The target is the DUF4296 domain-containing protein of a Flavobacteriaceae bacterium.

Target sequence: MRHFFVLSALLMLAACSQDRIAKPEPLMSEEQLINFHVDLAIINAAKTYAEVYYISLDSLYAFHGIDSLTFVKNNTYYASKSKQYTRIFEAVKSQLKAMEELDTLGLPQRLIDNKL

Starting binder sequence: NKLIRFLRKVLEKVDDMSDDEIKKLIKILKRILKSLRKRGIISEDEYEAMSSMLDQIMENQDDIPEGLEMFLDILISLLEEAEENQ

Backbone model:
Amino acid sequence: MRHFFVLSALLMLAACSQDRIAKPEPLMSEEQLINFHVDLAIINAAKTYAEVYYISLDSLYAFHGIDSLTFVKNNTYYASKSKQYTRIFEAVKSQLKAMEELDTLGLPQRLIDNKL
Amino acid sequence: NKLIRFLRKVLEKVDDMSDDEIKKLIKILKRILKSLRKRGIISEDEYEAMSSMLDQIMENQDDIPEGLEMFLDILISLLEEAEENQ
Repeated sequence: MRHFFVLSALLMLAACSQDRIAKPEPLMSEEQLINFHVDLAIINAAKTYAEVYYISLDSLYAFHGIDSLTFVKNNTYYASKSKQYTRIFEAVKSQLKAMEELDTLGLPQRLIDNKL
Repeated sequence: NKLIRFLRKVLEKVDDMSDDEIKKLIKILKRILKSLRKRGIISEDEYEAMSSMLDQIMENQDDIPEGLEMFLDILISLLEEAEENQ
């Protein structure tokens, strides 16, 4: 009985200490993930209002130094950490609202400057 | 582009969906991912990561609609990138 209880407790501790989703390589920071999602949302909105300018998704990935698989894997990793992912979502929405309030709904200048 | 329009409509409604509608949506999204993999539109690695993301949203999120909004934005972007690159 005592050996079984000790064994069970050790298994529980090991399970609690493990990440369910392995850290991706490369690991994006929260800031990097937030910035990409903000830019993505702006580009998607610009497709509705784009009378003048459009940046391709390939260019967006290149600007951020990642590829689509890296982006997806990082989102899966952070989604396994619900409080952290909720914080990321809220930061994205907050930045988009701030841009709308300042009447800066156009493409970010850094994306315009880096288009070929 | 017909699938992209459907997903954008779902994105607009996700905040108003009931728990039962959310569960049905997740099943539909998993079927869509399997079809996209089979057609070669997304890679096997992208399929595995996206499918795992849906599982994590269901298991570990206090606000599943928020996680699904992030998921839908990603899925739409993958489909649009695939269209760009043919």

All structures and binding outcomes described here come from computational prediction, and none has been measured in an assay.

The variant with glutamine in place of both Met53 and Met70 is predicted to lose much of the starting design's affinity. Met53, in the binder's third helix, lies against target Asn75, Thr76 and Tyr85, while Met70, in the fourth, meets target His37, Tyr85 and Phe89. Neither glutamine retains Tyr85, and binder Ile74 loses target His37 and Asn75. Polar amides probably suit this aromatic surface less well than methionine, although the two mutations cannot be judged separately. The starting design remains the incumbent, the best design so far.

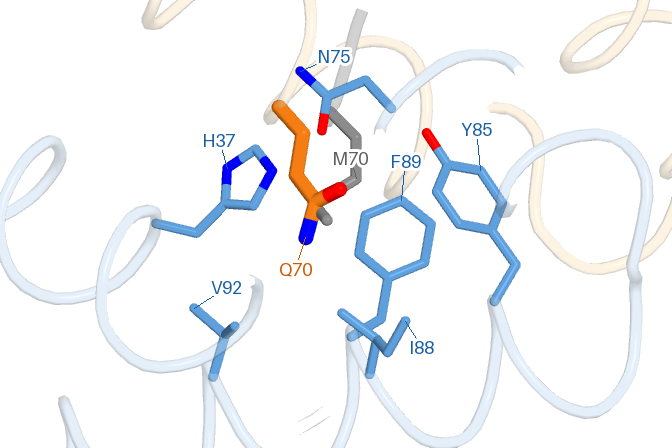
Glutamine in place of binder Met70 is shown with target His37, Tyr85 and Phe89, with the old side chain gray, the new one orange and target residues blue, as in all close-ups. These views use one predicted model apiece and draw its polar contacts as dashes; the text follows the consensus of the predictions, so the two can differ.

With leucine in place of Glu84, the binder is expected to bind less tightly. Near the end of the fourth helix, Glu84 rests against target Ser56 and Leu57 and hydrogen-bonds to the Leu57 backbone. Leucine cannot form that bond and contacts target Tyr54 instead. Losing this attachment appears to outweigh any relief from removing a negative charge near target Asp58.

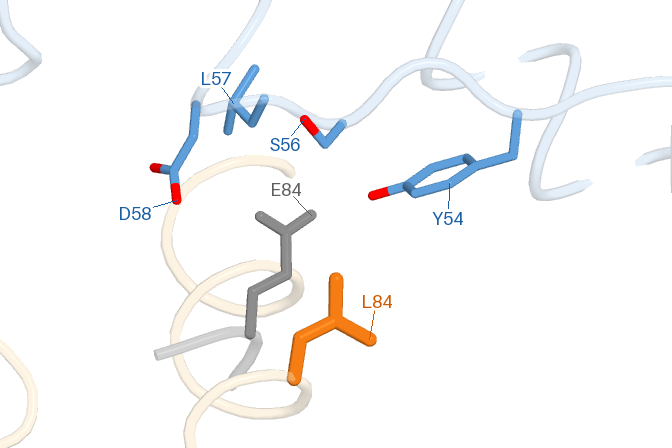
Leucine in place of binder Glu84 is shown with target Tyr54, Ser56, Leu57 and Asp58.

Tyrosine in place of Gln61, together with isoleucine in place of Ser77, seems in the prediction to hurt binding severely. In the incumbent, Gln61 sits in the loop between the third and fourth helices and only grazes target Ser82, Tyr85 and Thr86, while Ser77, in the fourth helix, contacts target Leu40. The variant cannot be placed reliably on the target, so its contacts offer no explanation. Either larger side chain could cause crowding, but this is conjecture.

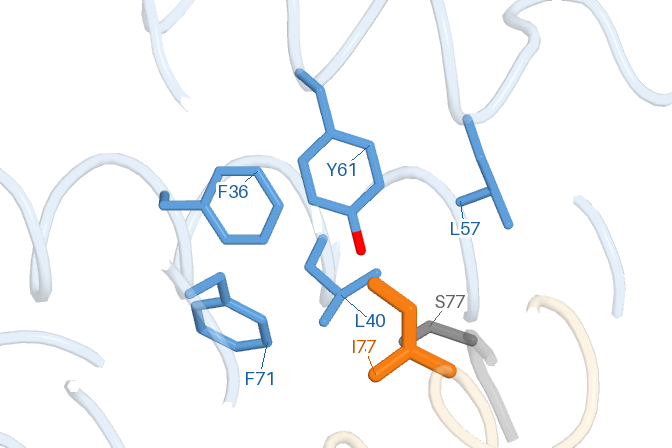
Isoleucine in place of binder Ser77 is shown with target Phe36, Leu40, Leu57 and Phe71.

According to the structural model, glutamate in place of both Arg8 and Gln61 decreases binding to the target. Arg8, in the binder's first helix, lies near the similarly charged target Lys47, so reversing its charge could in principle create an attraction. However, neither glutamate forms a lasting contact with the target. The contacts do not clearly account for the decline.

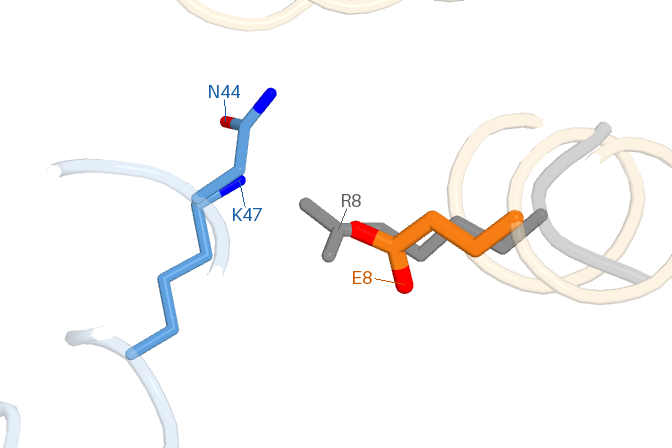
Glutamate in place of binder Arg8 is shown with target Asn44 and Lys47.

The variant with serine in place of Met70 and methionine in place of Glu81 is predicted to suffer a large loss of affinity. Ser70 still touches target Phe89 and forms hydrogen bonds with target His37, Asn75 and Tyr85. Met81, in the fourth helix, keeps the glutamate's contacts with target Leu57 and Tyr61 without placing a charge near Asp58. Elsewhere, binder Met53 loses target Tyr85. A plausible reading is that hydrogen bonds from a small side chain cannot replace nonpolar bulk at position 70, though Met81 may share the responsibility.

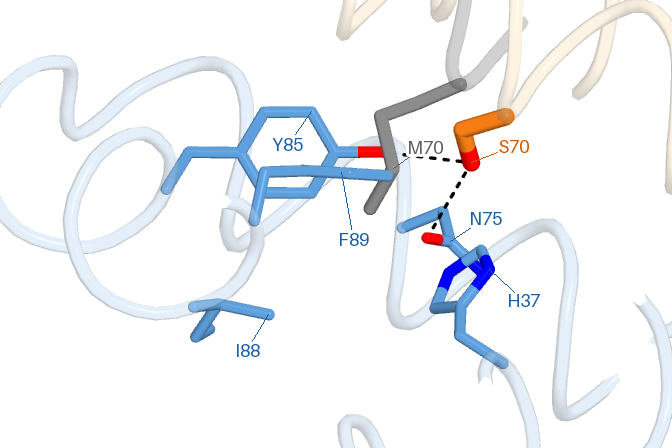
Serine in place of binder Met70 is shown with target His37, Asn75, Tyr85 and Phe89.

With alanine in place of Ser77, the binder is expected to bind about as tightly as the incumbent. Both small side chains lie against target Leu40, which suggests that the serine hydroxyl contributes little. The mutation is not carried forward.

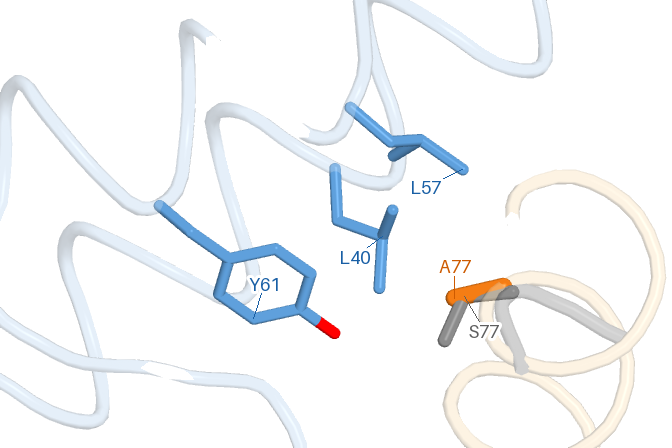
Alanine in place of binder Ser77 is shown with target Leu40, Leu57 and Tyr61.

Glutamate in place of Ala49, combined with alanine in place of Gln61, appears in the model to weaken binding greatly. Ala49, in the third helix, fits against target Val72 and Lys73. Glu49 keeps Lys73 and the backbone hydrogen bond to target Thr76, but loses Val72 and forms no salt bridge. Ala61 merely brushes target Ser82. A longer, charged residue may fit poorly beside the valine, although an effect of the loop mutation cannot be excluded.

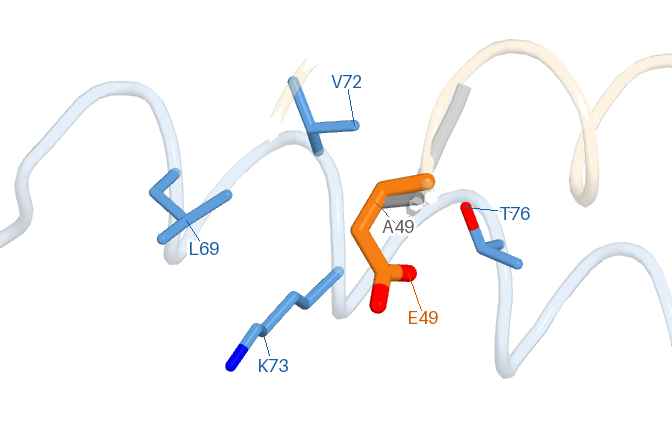
Glutamate in place of binder Ala49 is shown with target Leu69, Val72, Lys73 and Thr76.

In the structural model, asparagine in place of Glu84 reduces binding. Asn84 hydrogen-bonds to target Tyr54 and gives up the contacts with target Ser56 and Leu57, including the backbone hydrogen bond. As with leucine, binder Leu78 loses target Val72 and binder Glu81 loses target Tyr61. The shared pattern from a polar and a nonpolar replacement suggests that glutamate's reach to the Leu57 backbone helps seat this end of the helix.

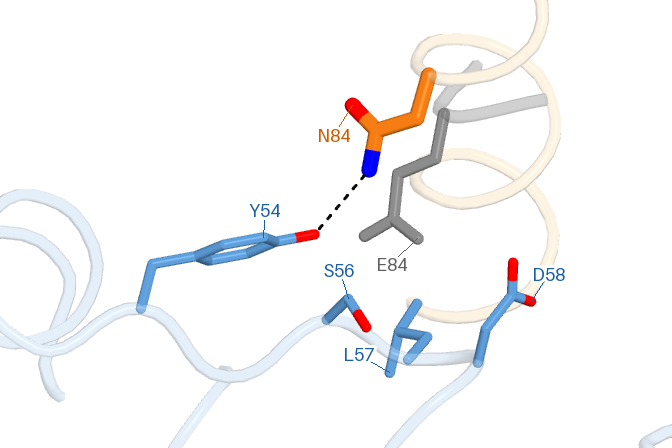
Asparagine in place of binder Glu84 is shown with target Tyr54, Ser56, Leu57 and Asp58.

The variant with glutamine in place of Glu66 and phenylalanine in place of Met70 is predicted to gain affinity. Gln66, early in the fourth helix, touches target Phe89 as the glutamate does. Phe70 retains target His37, Tyr85 and Phe89 and extends to Ile88 and Val92. The ring probably fills this largely hydrophobic pocket more completely than methionine, although the charge removed at position 66 may also contribute. Both mutations are carried forward in the new incumbent.

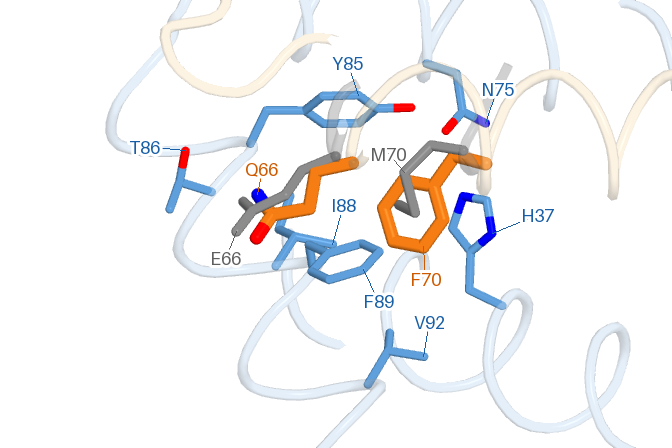
Phenylalanine in place of binder Met70 and glutamine in place of Glu66 are shown with target His37, Tyr85, Ile88, Phe89 and Val92.

With histidine in place of Asn60, binding is expected to be about as tight as before. This binder loop residue contacts target Ser80 and makes a backbone hydrogen bond to target Ser82. Histidine preserves both interactions and also reaches target Arg20, with no evident benefit. The incumbent keeps its asparagine.

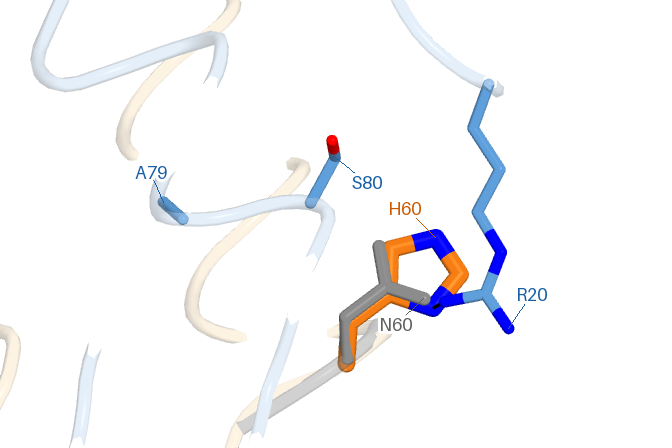
Histidine in place of binder Asn60 is shown with target Arg20, Ala79 and Ser80.

Glutamine in place of Ser52, along with asparagine in place of Ile76, seems to impair predicted binding. Before and after mutation, position 52 in the third helix only skims target Ile21 and Thr76, and position 76 in the fourth only skims target Asn44. The binder's loop does lose contacts with target Ala79, Ser80 and Tyr85. The cause may be indirect, since asparagine favors helices less than isoleucine does, but the local contacts leave it unresolved.

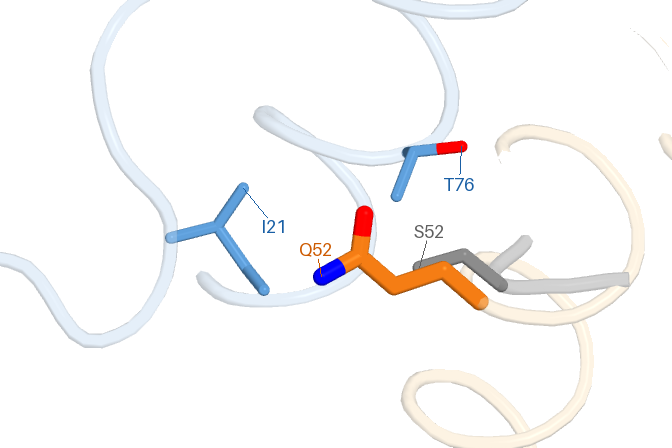
Glutamine in place of binder Ser52 is shown with target Ile21 and Thr76.

According to the model, leucine in place of Met53 with isoleucine in place of Phe70 sharply decreases binding. Leu53 keeps the methionine's contacts with target Asn75 and Thr76. Ile70 holds target Tyr85 and Phe89 but loses His37, Ile88 and Val92. The short, branched side chain probably underfills the pocket, which would make size and shape important alongside hydrophobicity. A cost from Leu53 remains possible.

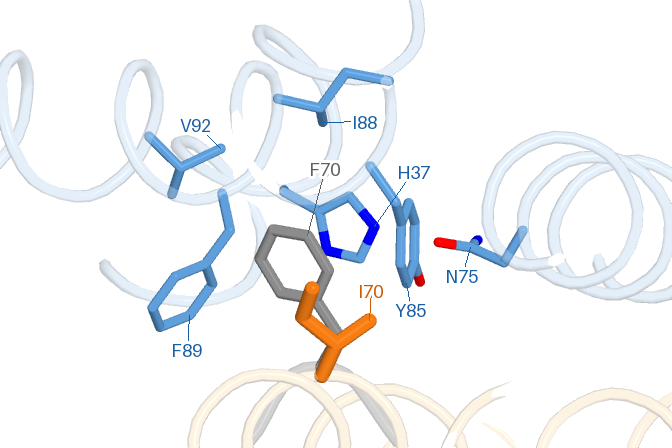
Isoleucine in place of binder Phe70 is shown with target His37, Tyr85, Ile88, Phe89 and Val92.

The variant with threonine in place of Asn60 is predicted to keep roughly the incumbent's affinity. Thr60 maintains the interactions with target Ser80 and Ser82 and adds a hydrogen bond to the backbone of target Ala79. As with histidine, an extra contact here brings no clear gain, and the mutation is not retained.

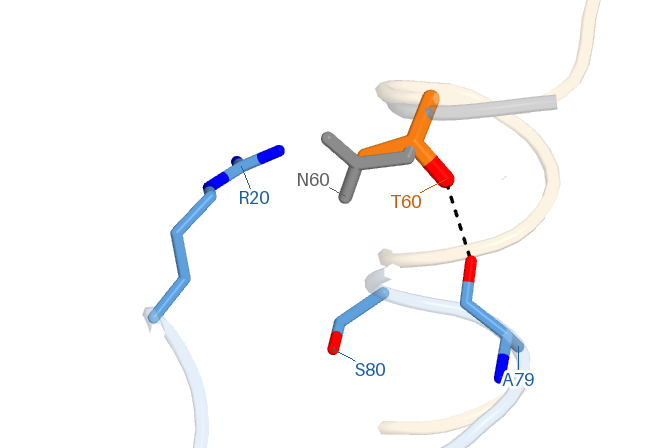
Threonine in place of binder Asn60 is shown with target Arg20, Ala79 and Ser80.

With isoleucine in place of Asp63, the binder is expected to bind more tightly. Asp63, in the loop before the fourth helix, has no persistent contact with the target, whereas Ile63 lies against target Ser82 and Tyr85. The gain likely comes from covering more of the tyrosine, which also lines the pocket for binder Phe70. Nearby, binder Asn60 trades its contact with target Ser80 for a hydrogen bond to the Ala79 backbone. This variant becomes the incumbent.

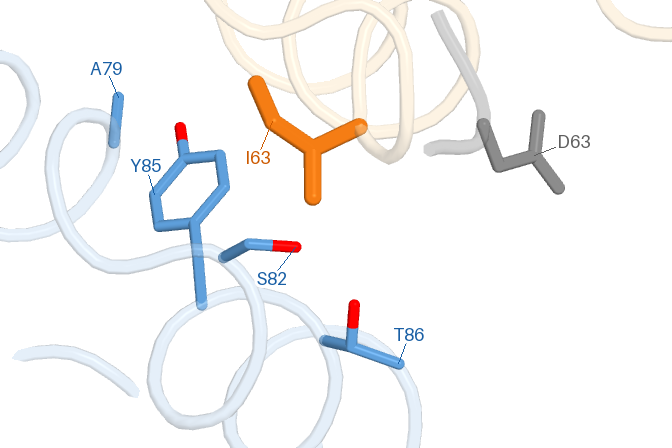
Isoleucine in place of binder Asp63 is shown with target Ala79, Ser82, Tyr85 and Thr86.

Isoleucine in place of Asp45, paired with tyrosine in place of Asn60, looks detrimental to predicted binding. Ile45, in the third helix, touches target Leu69 just as the aspartate does. Tyr60 exchanges the hydrogen bond to the target's Ala79 backbone for one to the Ser80 backbone and rests against Ser80 and Ser82. Meanwhile, binder Glu46 loses its hydrogen bond to target Ser68, and binder Glu81 loses target Leu57. These losses may outweigh the new loop contacts, but cannot be assigned to either mutation.

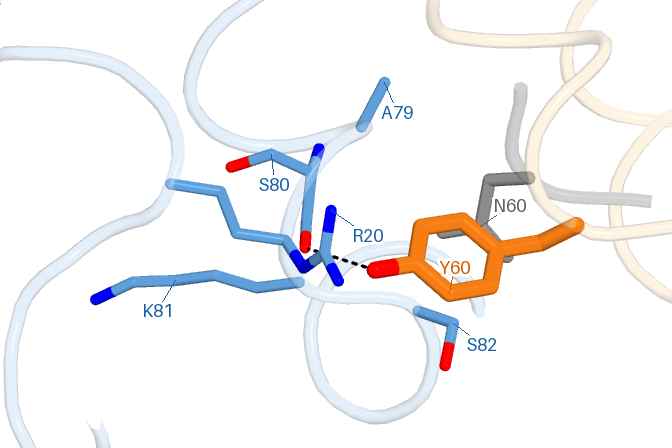
Tyrosine in place of binder Asn60 is shown with target Ala79, Ser80 and Ser82.

The structural model indicates that histidine in place of Glu69 decreases binding. Glu69, in the fourth helix, lies against target Phe89 and forms a salt bridge with target Lys93. Histidine keeps the Phe89 contact but has no negative charge to pair with the lysine. The missing salt bridge is the likeliest cause.

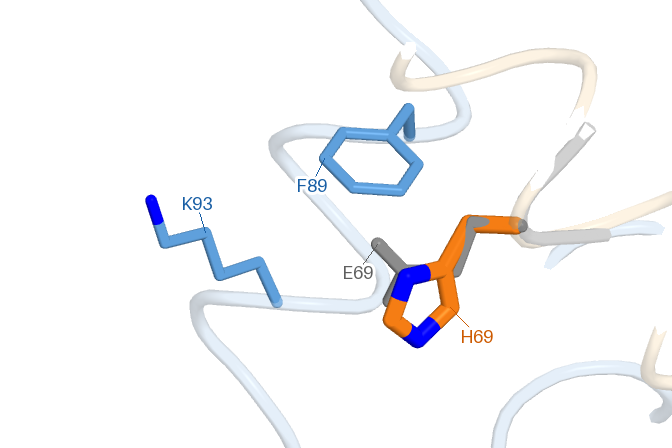
Histidine in place of binder Glu69 is shown with target Phe89 and Lys93.

The variant with leucine in place of Asn60 and threonine in place of Asp62 is predicted to lose affinity. Leu60 gives up the hydrogen bond to target Ala79 and settles against target Ser82 and Tyr85, while binder Ile63 moves from those same residues to target Thr86. In the same loop, Thr62 loses the aspartate's faint contact with target Ser82. Leucine may be displacing Ile63 from a favorable site, though Thr62 could also reshape the loop.

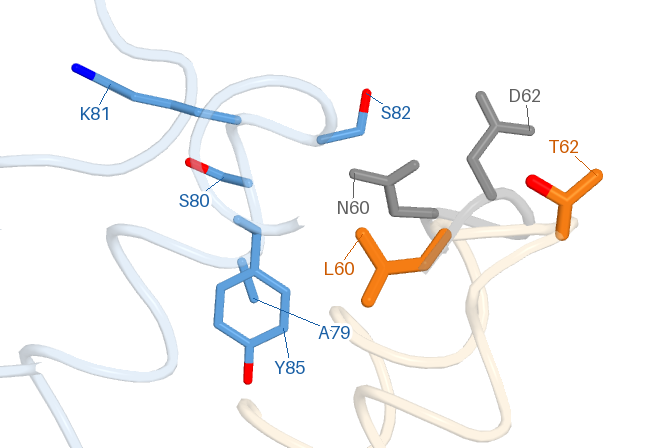
Leucine in place of binder Asn60 and threonine in place of Asp62 are shown with target Ala79, Ser80, Ser82 and Tyr85.

The best design overall carries isoleucine in place of Asp63, glutamine in place of Glu66 and phenylalanine in place of Met70. It is predicted to bind far better than the starting design, and its interface is modelled with confidence.

Final binder sequence: NKLIRFLRKVLEKVDDMSDDEIKKLIKILKRILKSLRKRGIISEDEYEAMSSMLDQIMENQDIIPQGLEFFLDILISLLEEAEENQ

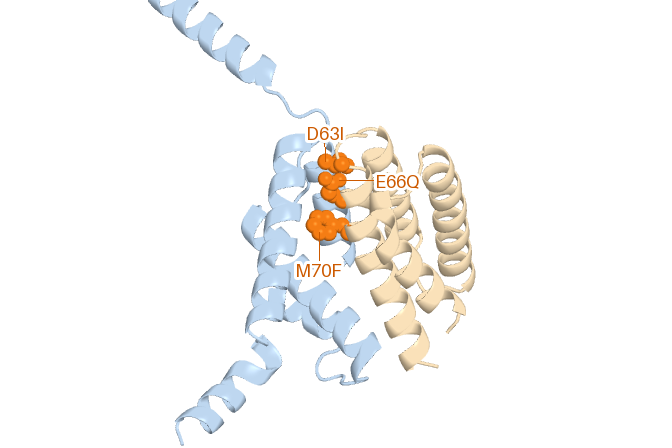
The whole final complex is shown with the target in pale blue, the binder in pale orange and the side chains that differ from the start as orange spheres.

Against this target, the predictions favor nonpolar coverage of the surface around Tyr85 and Phe89. The best design places an aromatic ring at binder position 70, reaching target His37, Ile88 and Val92 as well, and a hydrophobic residue at position 63 against Tyr85. Variants with glutamine, serine or isoleucine at 70 all fare much worse, though each carries a second mutation. Around target Val72, the favored design keeps small Ala49 and nonpolar Met50, Met53 and Ile74, while serine or alanine suffices at position 77 against target Leu40.

The predictions also favor glutamate at binder position 69, paired with target Lys93, and at 84, where it reaches the target's Leu57 backbone in the starting design. Position 60 tolerates polar asparagine, histidine or threonine. They argue against replacing those two glutamates and, less conclusively because the mutations come in pairs, against charge at 49, a bulkier residue at 77, tyrosine or leucine at 60, and substitution of Gln61.